# Antibody mutations against a Devosiaceae surface antigen domain

An asparagine sits on a loop of the target, just past the end of a strand, with both chains of the starting antibody Fv gathered around it. The target is a surface antigen domain-containing protein from Devosiaceae, possibly just one domain of it. All structures and outcomes here are a model's predictions, plausible but unverified by experiment.

Target: MVVQPMVPTSAQTVQTARLTTSIANGFVDPAALSLMSAKDSTEANSAQFYALQFGRPGAPRQWAGDKGTTGSVSVGPYVRVNNLDCRDFTHTVKIGGTDYVRKGTACREQNGNWNVVQGAA

Starting design: VH: QVQLQQPGAELVKPGASVKMSCKASGYTLTSDIITWVKQRPGQGLEWIGDILAVLGKTNYNEKFKSKATLTVDTSSSTAYMQLRSLTSEDSAVYYCARNNILEPLRGKFKIYWGQGTSVTVSS VL: DIVLTQSPVSLAVSLGQRATISCRASESVDTDYGTELYWYQQKPGQAPKLLIYRASKLASGIPARFSGSGSRTDFTLTIHPVEADDVATYYCQQSLSSPLTFGGGTKLEIK

Structure prediction before any mutation:
């Protein structure tokens, strides 16, 4: 997957941001996290980062994990506040016919890291 | 309506430090950026830096990086700026301003300003 | 740093007429998804007040007689019709890159 930064940054900065953006940091319902395999988490992490970095409203990023677990990440439009780029997100994980939904708002720092700044507890 | 309360004036000696507050009344600072701006008498505006309240993450103008320190105490809904090694060039009005990140996502863009703290550095 | 140059430094305009204030950026302040140019009004002894965001969008609670236009490096704030309450200094500001910078200001007076 080719990662394109929304702000001019080095390839090292984008790679660091990808590695530090984790679904455990408020992007996925904790109840779903406790049930997800390593493969589920890897696919979810990739989908979350890609959706935040390159996603368009109305074009959710889908992922598939183990044993029929799937997920979907949708994002809202970018809004800049000072020189932070922010957007709403929804990450839905489906495990065994149950949907686990996490909604929030995340902002990208100048170093490329995405942080949740508001989310459902 | 959100209001930012700043102390009105500070008279300080050269070489000292001053720590000024920016208190949000009736509101908890979470998804807010607090921006600090300097204005010398009869002059324009300079951006000092900002702080993302929920994360405590700062972004500084390099010109001020050795002069200013920005912090937030979320339990008191108060942002702080400390200026150190004061000289006469630091005599100015210092404003804090608040941007809520969520309001622009709802199609609103409004900035709330404090009334400013007038710092006078006098020997 | 992106330098913002405002012109004129001051102007006097009759009530009911049009005031036009220019801001030129030393480099483009556009992104792929918008323009990061803002206009503020500041009256003596008061904090700045946001008028226009993203070059042309009216901030909440600002009357429609204020408008902004432009892209890339050349921007204009227009006030029409000018009212007595508009006596102030006007600043442009960019948020494309750190440090955030302001123009030098334009003082508006009633003729």

HC marks the antibody's heavy chain and LC its light chain, each numbered sequentially rather than by an antibody scheme. The asparagine is target Asn82. Each variant is built on the running best, initially the starting design, and compared with it.

## 1. HC Ser31Gln and HC Phe109Val

Q: Which way do HC Ser31Gln and HC Phe109Val move binding?

A: Neither way, the model predicts. In CDR-H1, glutamine keeps serine's hydrogen bond to the backbone of target Val117 and adds packing against target Gln118. In CDR-H3, phenylalanine only grazes target Arg80, and valine makes no lasting contact. HC Ile33 also leaves target Asn82. Small gains and losses may cancel, and neither mutation is kept.

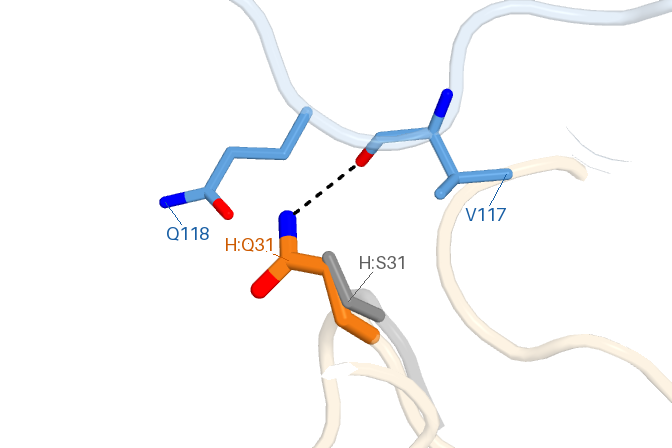
HC Ser31Gln beside target Val117 and Gln118, with the old side chain gray, the new one orange and target residues blue. Throughout, dashed lines are the polar contacts of just the one model drawn; some don't hold up in repeat predictions, and the text doesn't count them.

## 2. HC Val54Glu and HC Lys57Asn

Q: What do HC Val54Glu and HC Lys57Asn do to the strength of the complex?

A: They are predicted to weaken it greatly, and the model cannot place the antibody reliably. In the running best, these CDR-H2 residues have well-matched partners: HC Val54 rests on target Val117, and HC Lys57 forms a salt bridge with target Glu109. Putting an acid against a hydrophobic residue and removing a paired positive charge could each hurt, but we cannot divide the blame.

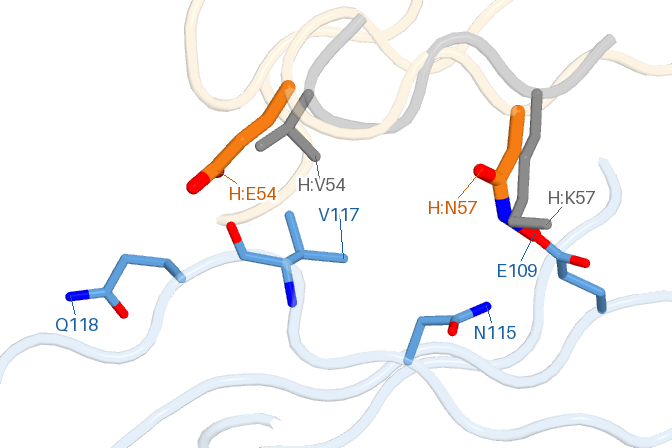
HC Val54Glu and Lys57Asn with target Glu109, Asn115, Val117 and Gln118.

## 3. HC Ser31Asn

Q: If the HC Ser31Asn variant were built, would it outbind the running best?

A: Probably not; they are predicted to be even. Asparagine gives up the backbone hydrogen bond and only brushes target Val117 and Gln118. Elsewhere, HC Leu52 gains target Leu84 and LC Ser95 gains a backbone hydrogen bond to target Asn83, while HC Ile33 and Ile101 lose target Val81 and Cys107, respectively. Serine stays.

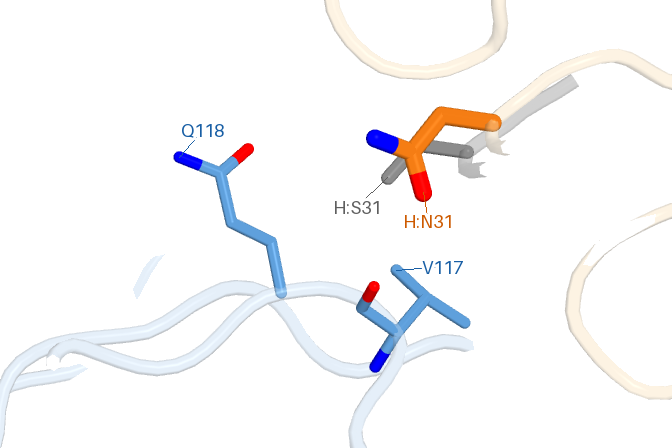
HC Ser31Asn near target Val117 and Gln118.

## 4. HC Leu105Met

Q: Is the HC Leu105Met variant an improvement on the running best?

A: No, its predicted binding is on par. This CDR-H3 leucine lies against target Val79 and Thr105. Flexible methionine keeps Val79 and trades Thr105 for target Cys86, Arg87 and Asp88. However, HC Asn99 loses target Val81 and HC Pro104 loses target Val79, which may offset the wider reach. Leucine stays.

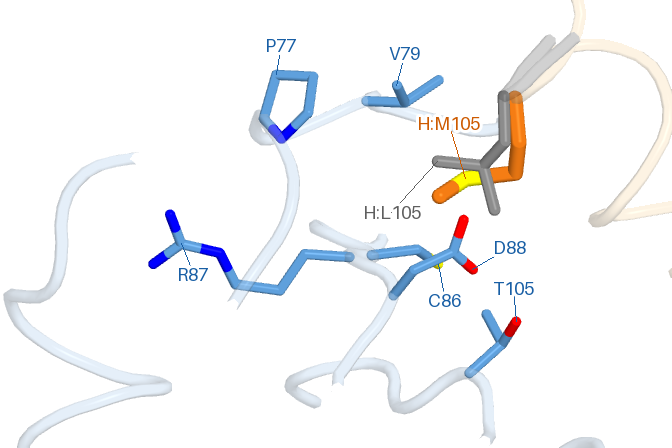
HC Leu105Met among target Val79, Cys86, Arg87, Asp88 and Thr105.

## 5. LC Ser97Thr

Q: Does LC Ser97Thr shift binding up or down?

A: No shift is predicted. This CDR-L3 serine has no persistent target contact, and threonine only skims target Asn83. An extra methyl group at the fringe of the interface probably buries too little to matter, and it is not kept.

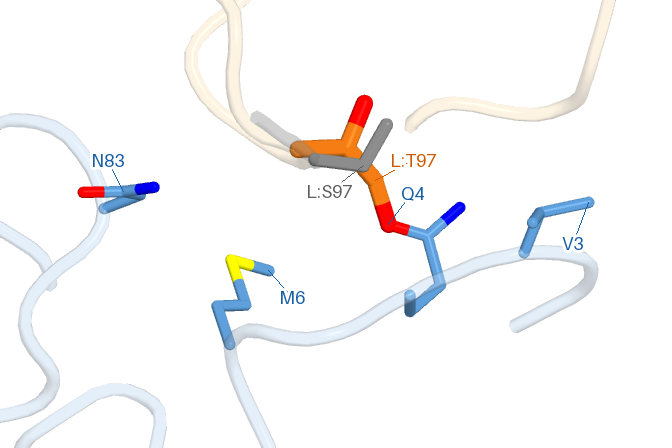
LC Ser97Thr near target Gln4, Met6 and Asn83.

## 6. HC Arg106Glu

Q: How does HC Arg106Glu affect the strength of the complex?

A: It weakens the modelled complex. The CDR-H3 arginine forms a salt bridge with target Asp88, whereas glutamate finds no stable partner. Reversing the charge probably replaces attraction with repulsion, so arginine stays.

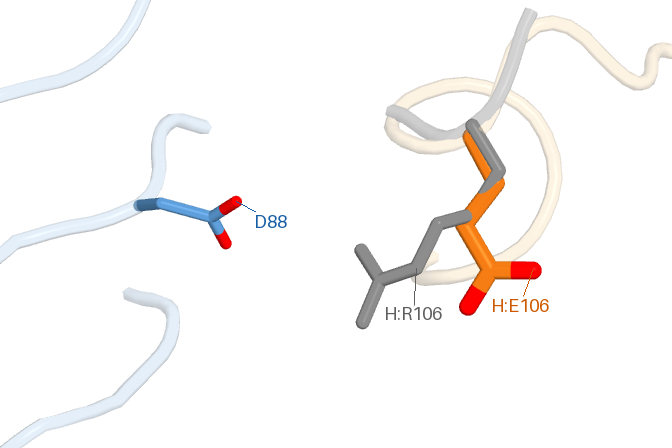
HC Arg106Glu with target Asp88.

## 7. HC Asn99Leu

Q: Would the HC Asn99Leu variant, once built, beat the running best?

A: Most likely yes, with better predicted binding. Both residues pack against target Val81 from CDR-H3, so the difference probably lies in chemistry. A valine side chain offers no hydrogen bonds to asparagine's amide, but it suits leucine's hydrocarbon. Although HC Pro104 loses target Val79, this variant becomes the running best.

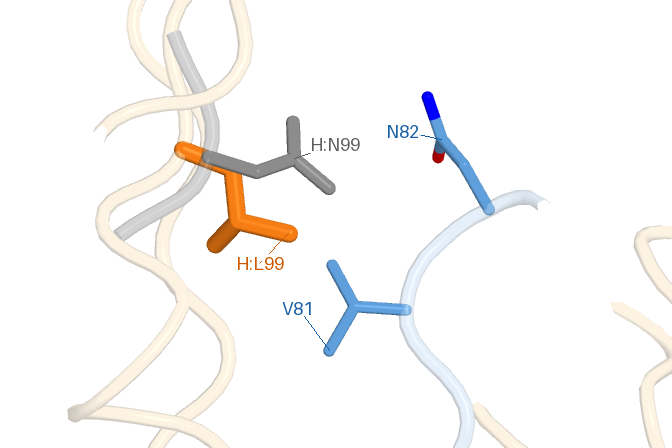
HC Asn99Leu beside target Val81 and Asn82.

## 8. HC Ser31Asn

Q: With HC Leu99 in place, is HC Ser31Asn an improvement?

A: No, predicted binding is level. Again asparagine exchanges the hydrogen bond to target Val117's backbone for glancing contact with Val117 and Gln118. That bond appears dispensable in both backgrounds, but replacing serine gains nothing, so it stays.

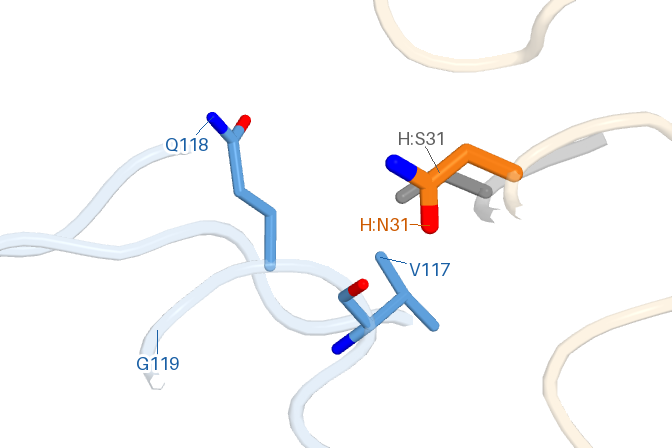
HC Ser31Asn near target Val117, Gln118 and Gly119.

## 9. HC Leu105Trp

Q: In which direction does HC Leu105Trp take binding?

A: Steeply downward, in the prediction. Leucine now touches target Val79, Arg87 and Thr105. Tryptophan keeps Val79 and Arg87, loses Thr105 and reaches target Pro77 and Asp88, while HC Pro104 loses the contact it now has with target Val81. The bulky rings may push the loop out of position. The mutation is dropped.

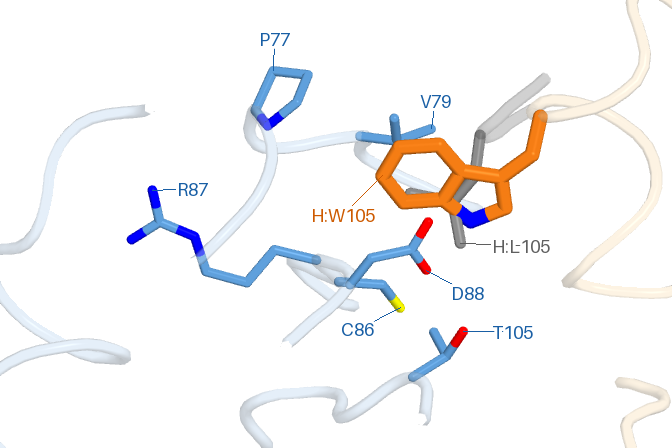
HC Leu105Trp among target Pro77, Val79, Arg87, Asp88 and Thr105.

## 10. HC Leu105Phe

Q: What happens to the strength of the complex with HC Leu105Phe?

A: It is predicted to fall sharply. Phenylalanine retains all of leucine's partners and adds target Cys86 and Asp88, yet HC Pro104 again loses target Val81. Since methionine was tolerated earlier, the trouble is probably the rigid, broad ring. Touching more of the target need not mean fitting it better, and leucine stays.

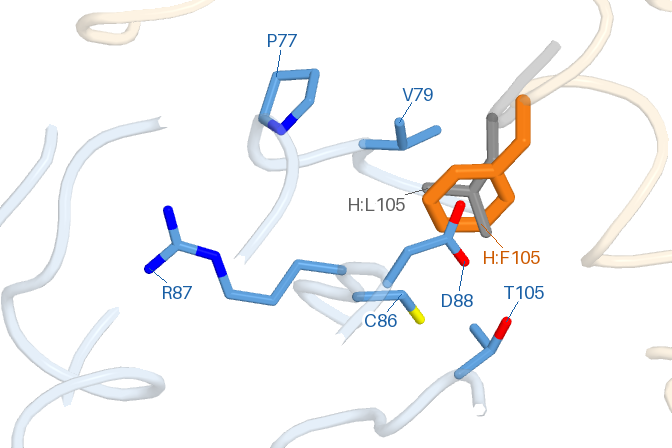
HC Leu105Phe among target Val79, Cys86, Arg87, Asp88 and Thr105.

## 11. HC Leu99Gly

Q: Supposing we made the HC Leu99Gly variant, would it outdo the running best?

A: Probably not; its predicted binding falls far short. Glycine has no side chain to cover target Val81. HC Pro104 also loses Val81, and HC Leu105 loses target Arg87. This suggests that HC Leu99, which is retained, both packs against the target and supports the rest of CDR-H3.

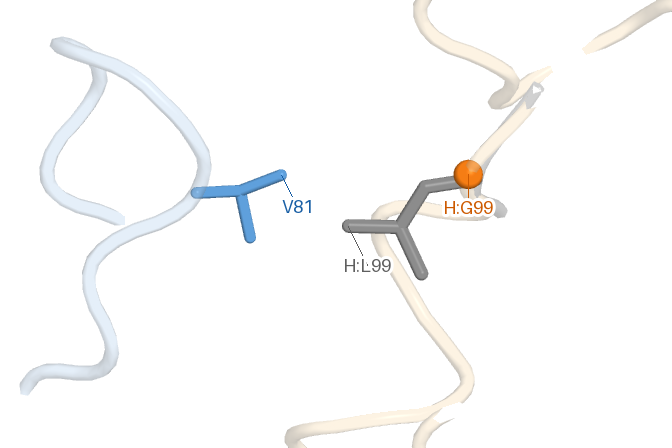
HC Leu99Gly with target Val81.

## 12. HC Leu99Pro and LC Leu100Val

Q: Do HC Leu99Pro and LC Leu100Val improve on the running best?

A: No, they are a long step backward in predicted binding, and no trustworthy arrangement of the complex emerges. The original leucines meet neighboring target residues, HC Leu99 at Val81 and LC Leu100, in CDR-L3, at Asn82. Proline may distort CDR-H3, and the shorter valine may fail to reach Asn82. Either or both could be responsible, and neither is kept.

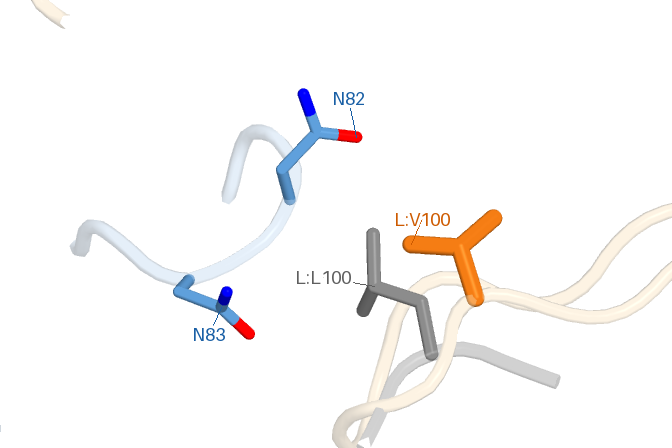
LC Leu100Val near target Asn82 and Asn83.

## 13. HC Pro104Val

Q: Which way does binding go with HC Pro104Val?

A: Upward, the model predicts. Valine packs against target Val81, as proline does. HC Lys57 gains contact with target Asn115, while HC Leu105 loses target Thr105. These contacts do not clearly explain the gain, though valine may fit more snugly or free the CDR-H3 backbone from proline's constraint. The mutation joins HC Leu99 in the running best.

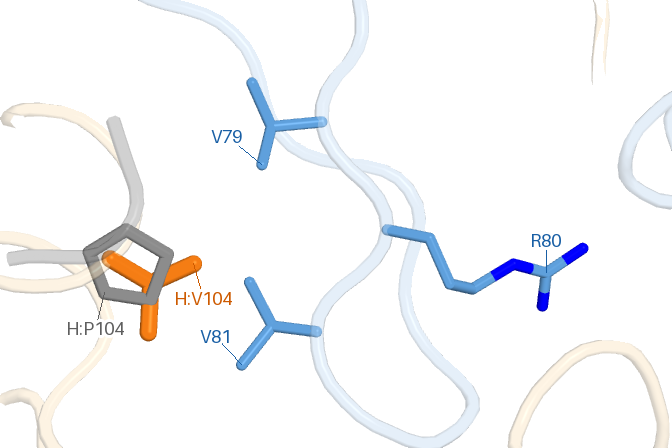
HC Pro104Val beside target Val79, Arg80 and Val81.

## 14. HC Leu105Met and LC Gly34Ser

Q: What do HC Leu105Met and LC Gly34Ser do to the complex?

A: They strengthen it in the model. Methionine keeps leucine's contacts with target Val79 and Arg87 and adds target Cys86 and Thr105. In CDR-L1, serine lightly touches target Arg80 where glycine had no steady contact, and nearby LC Asp32 gains target Met6. Meanwhile, HC Ile33 leaves target Val81, and HC Thr35 and Asp50 lose their hydrogen bonds to target Asn82.

Methionine alone was neutral in an earlier background and serine is untested alone, so neither can claim the credit. Both are carried forward.

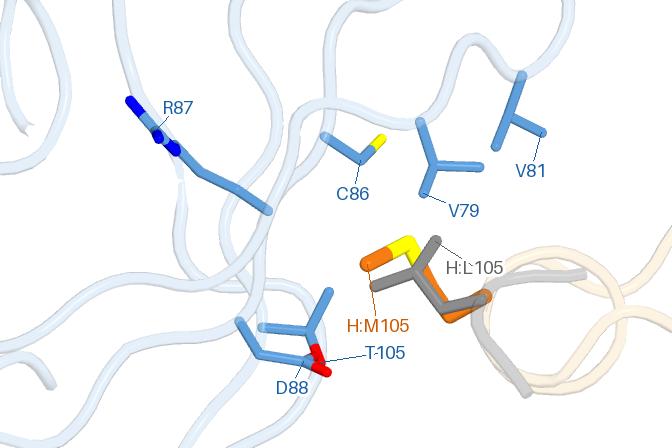
HC Leu105Met among target Val79, Cys86, Arg87 and Thr105.

## 15. HC Val104Leu

Q: If built, would the HC Val104Leu variant surpass the running best?

A: Probably not; it is predicted to bind less well. Leucine still packs against target Val81, and HC Asp50 even regains its hydrogen bond to target Asn82, so the contacts do not account for the decline. Compact valine may simply fit this space better, and it stays.

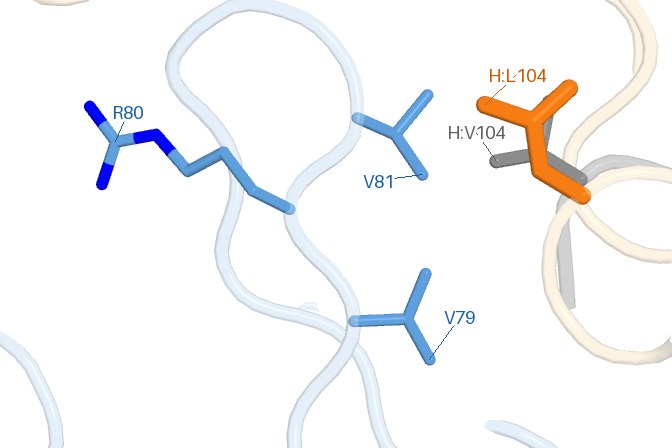
HC Val104Leu beside target Val79, Arg80 and Val81.

## What this target wants

The best design overall is variant 14, carrying HC Asn99Leu, Pro104Val and Leu105Met with LC Gly34Ser. It is predicted to bind far better than the starting design, with a confidently modelled interface.

Final design: VH: QVQLQQPGAELVKPGASVKMSCKASGYTLTSDIITWVKQRPGQGLEWIGDILAVLGKTNYNEKFKSKATLTVDTSSSTAYMQLRSLTSEDSAVYYCARLNILEVMRGKFKIYWGQGTSVTVSS VL: DIVLTQSPVSLAVSLGQRATISCRASESVDTDYSTELYWYQQKPGQAPKLLIYRASKLASGIPARFSGSGSRTDFTLTIHPVEADDVATYYCQQSLSSPLTFGGGTKLEIK

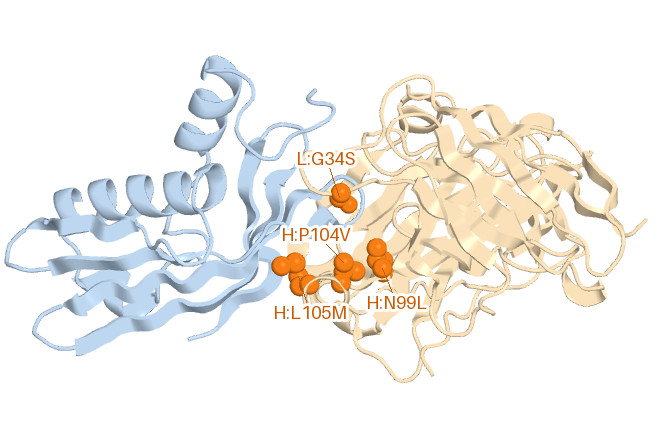
The whole final complex, with the target pale blue, the antibody pale orange and the side chains that differ from the start as orange spheres.

The predictions favor well-fitted, nonaromatic hydrophobic side chains in CDR-H3. Target Val81 is the focus, covered by HC Leu99, Ile101 and Val104. HC position 99 prefers leucine to asparagine or glycine, and HC position 104 prefers valine to proline or leucine. At HC position 105, leucine or methionine suits the surface around target Val79 and Arg87.

Around that core, the predictions favor keeping HC Val54 against target Val117 and HC Lys57 opposite target Glu109, though these were only tested together. Arginine beats glutamate at HC position 106, even if its salt bridge to target Asp88 is absent from the final model. LC Tyr33, never varied, packs along target Tyr78 to Arg80 and hydrogen-bonds to target Asp85. Target Asn82 remains in contact with HC Ile33 and LC Ser95, but its starting hydrogen bonds appear expendable. HC position 31 and LC position 97 tolerate the polar swaps tried, without benefit.

The predictions argue against aromatic rings at HC position 105, an acid at HC position 106 and glycine at HC position 99, as well as the pairings of HC Glu54 with HC Asn57 and HC Pro99 with LC Val100.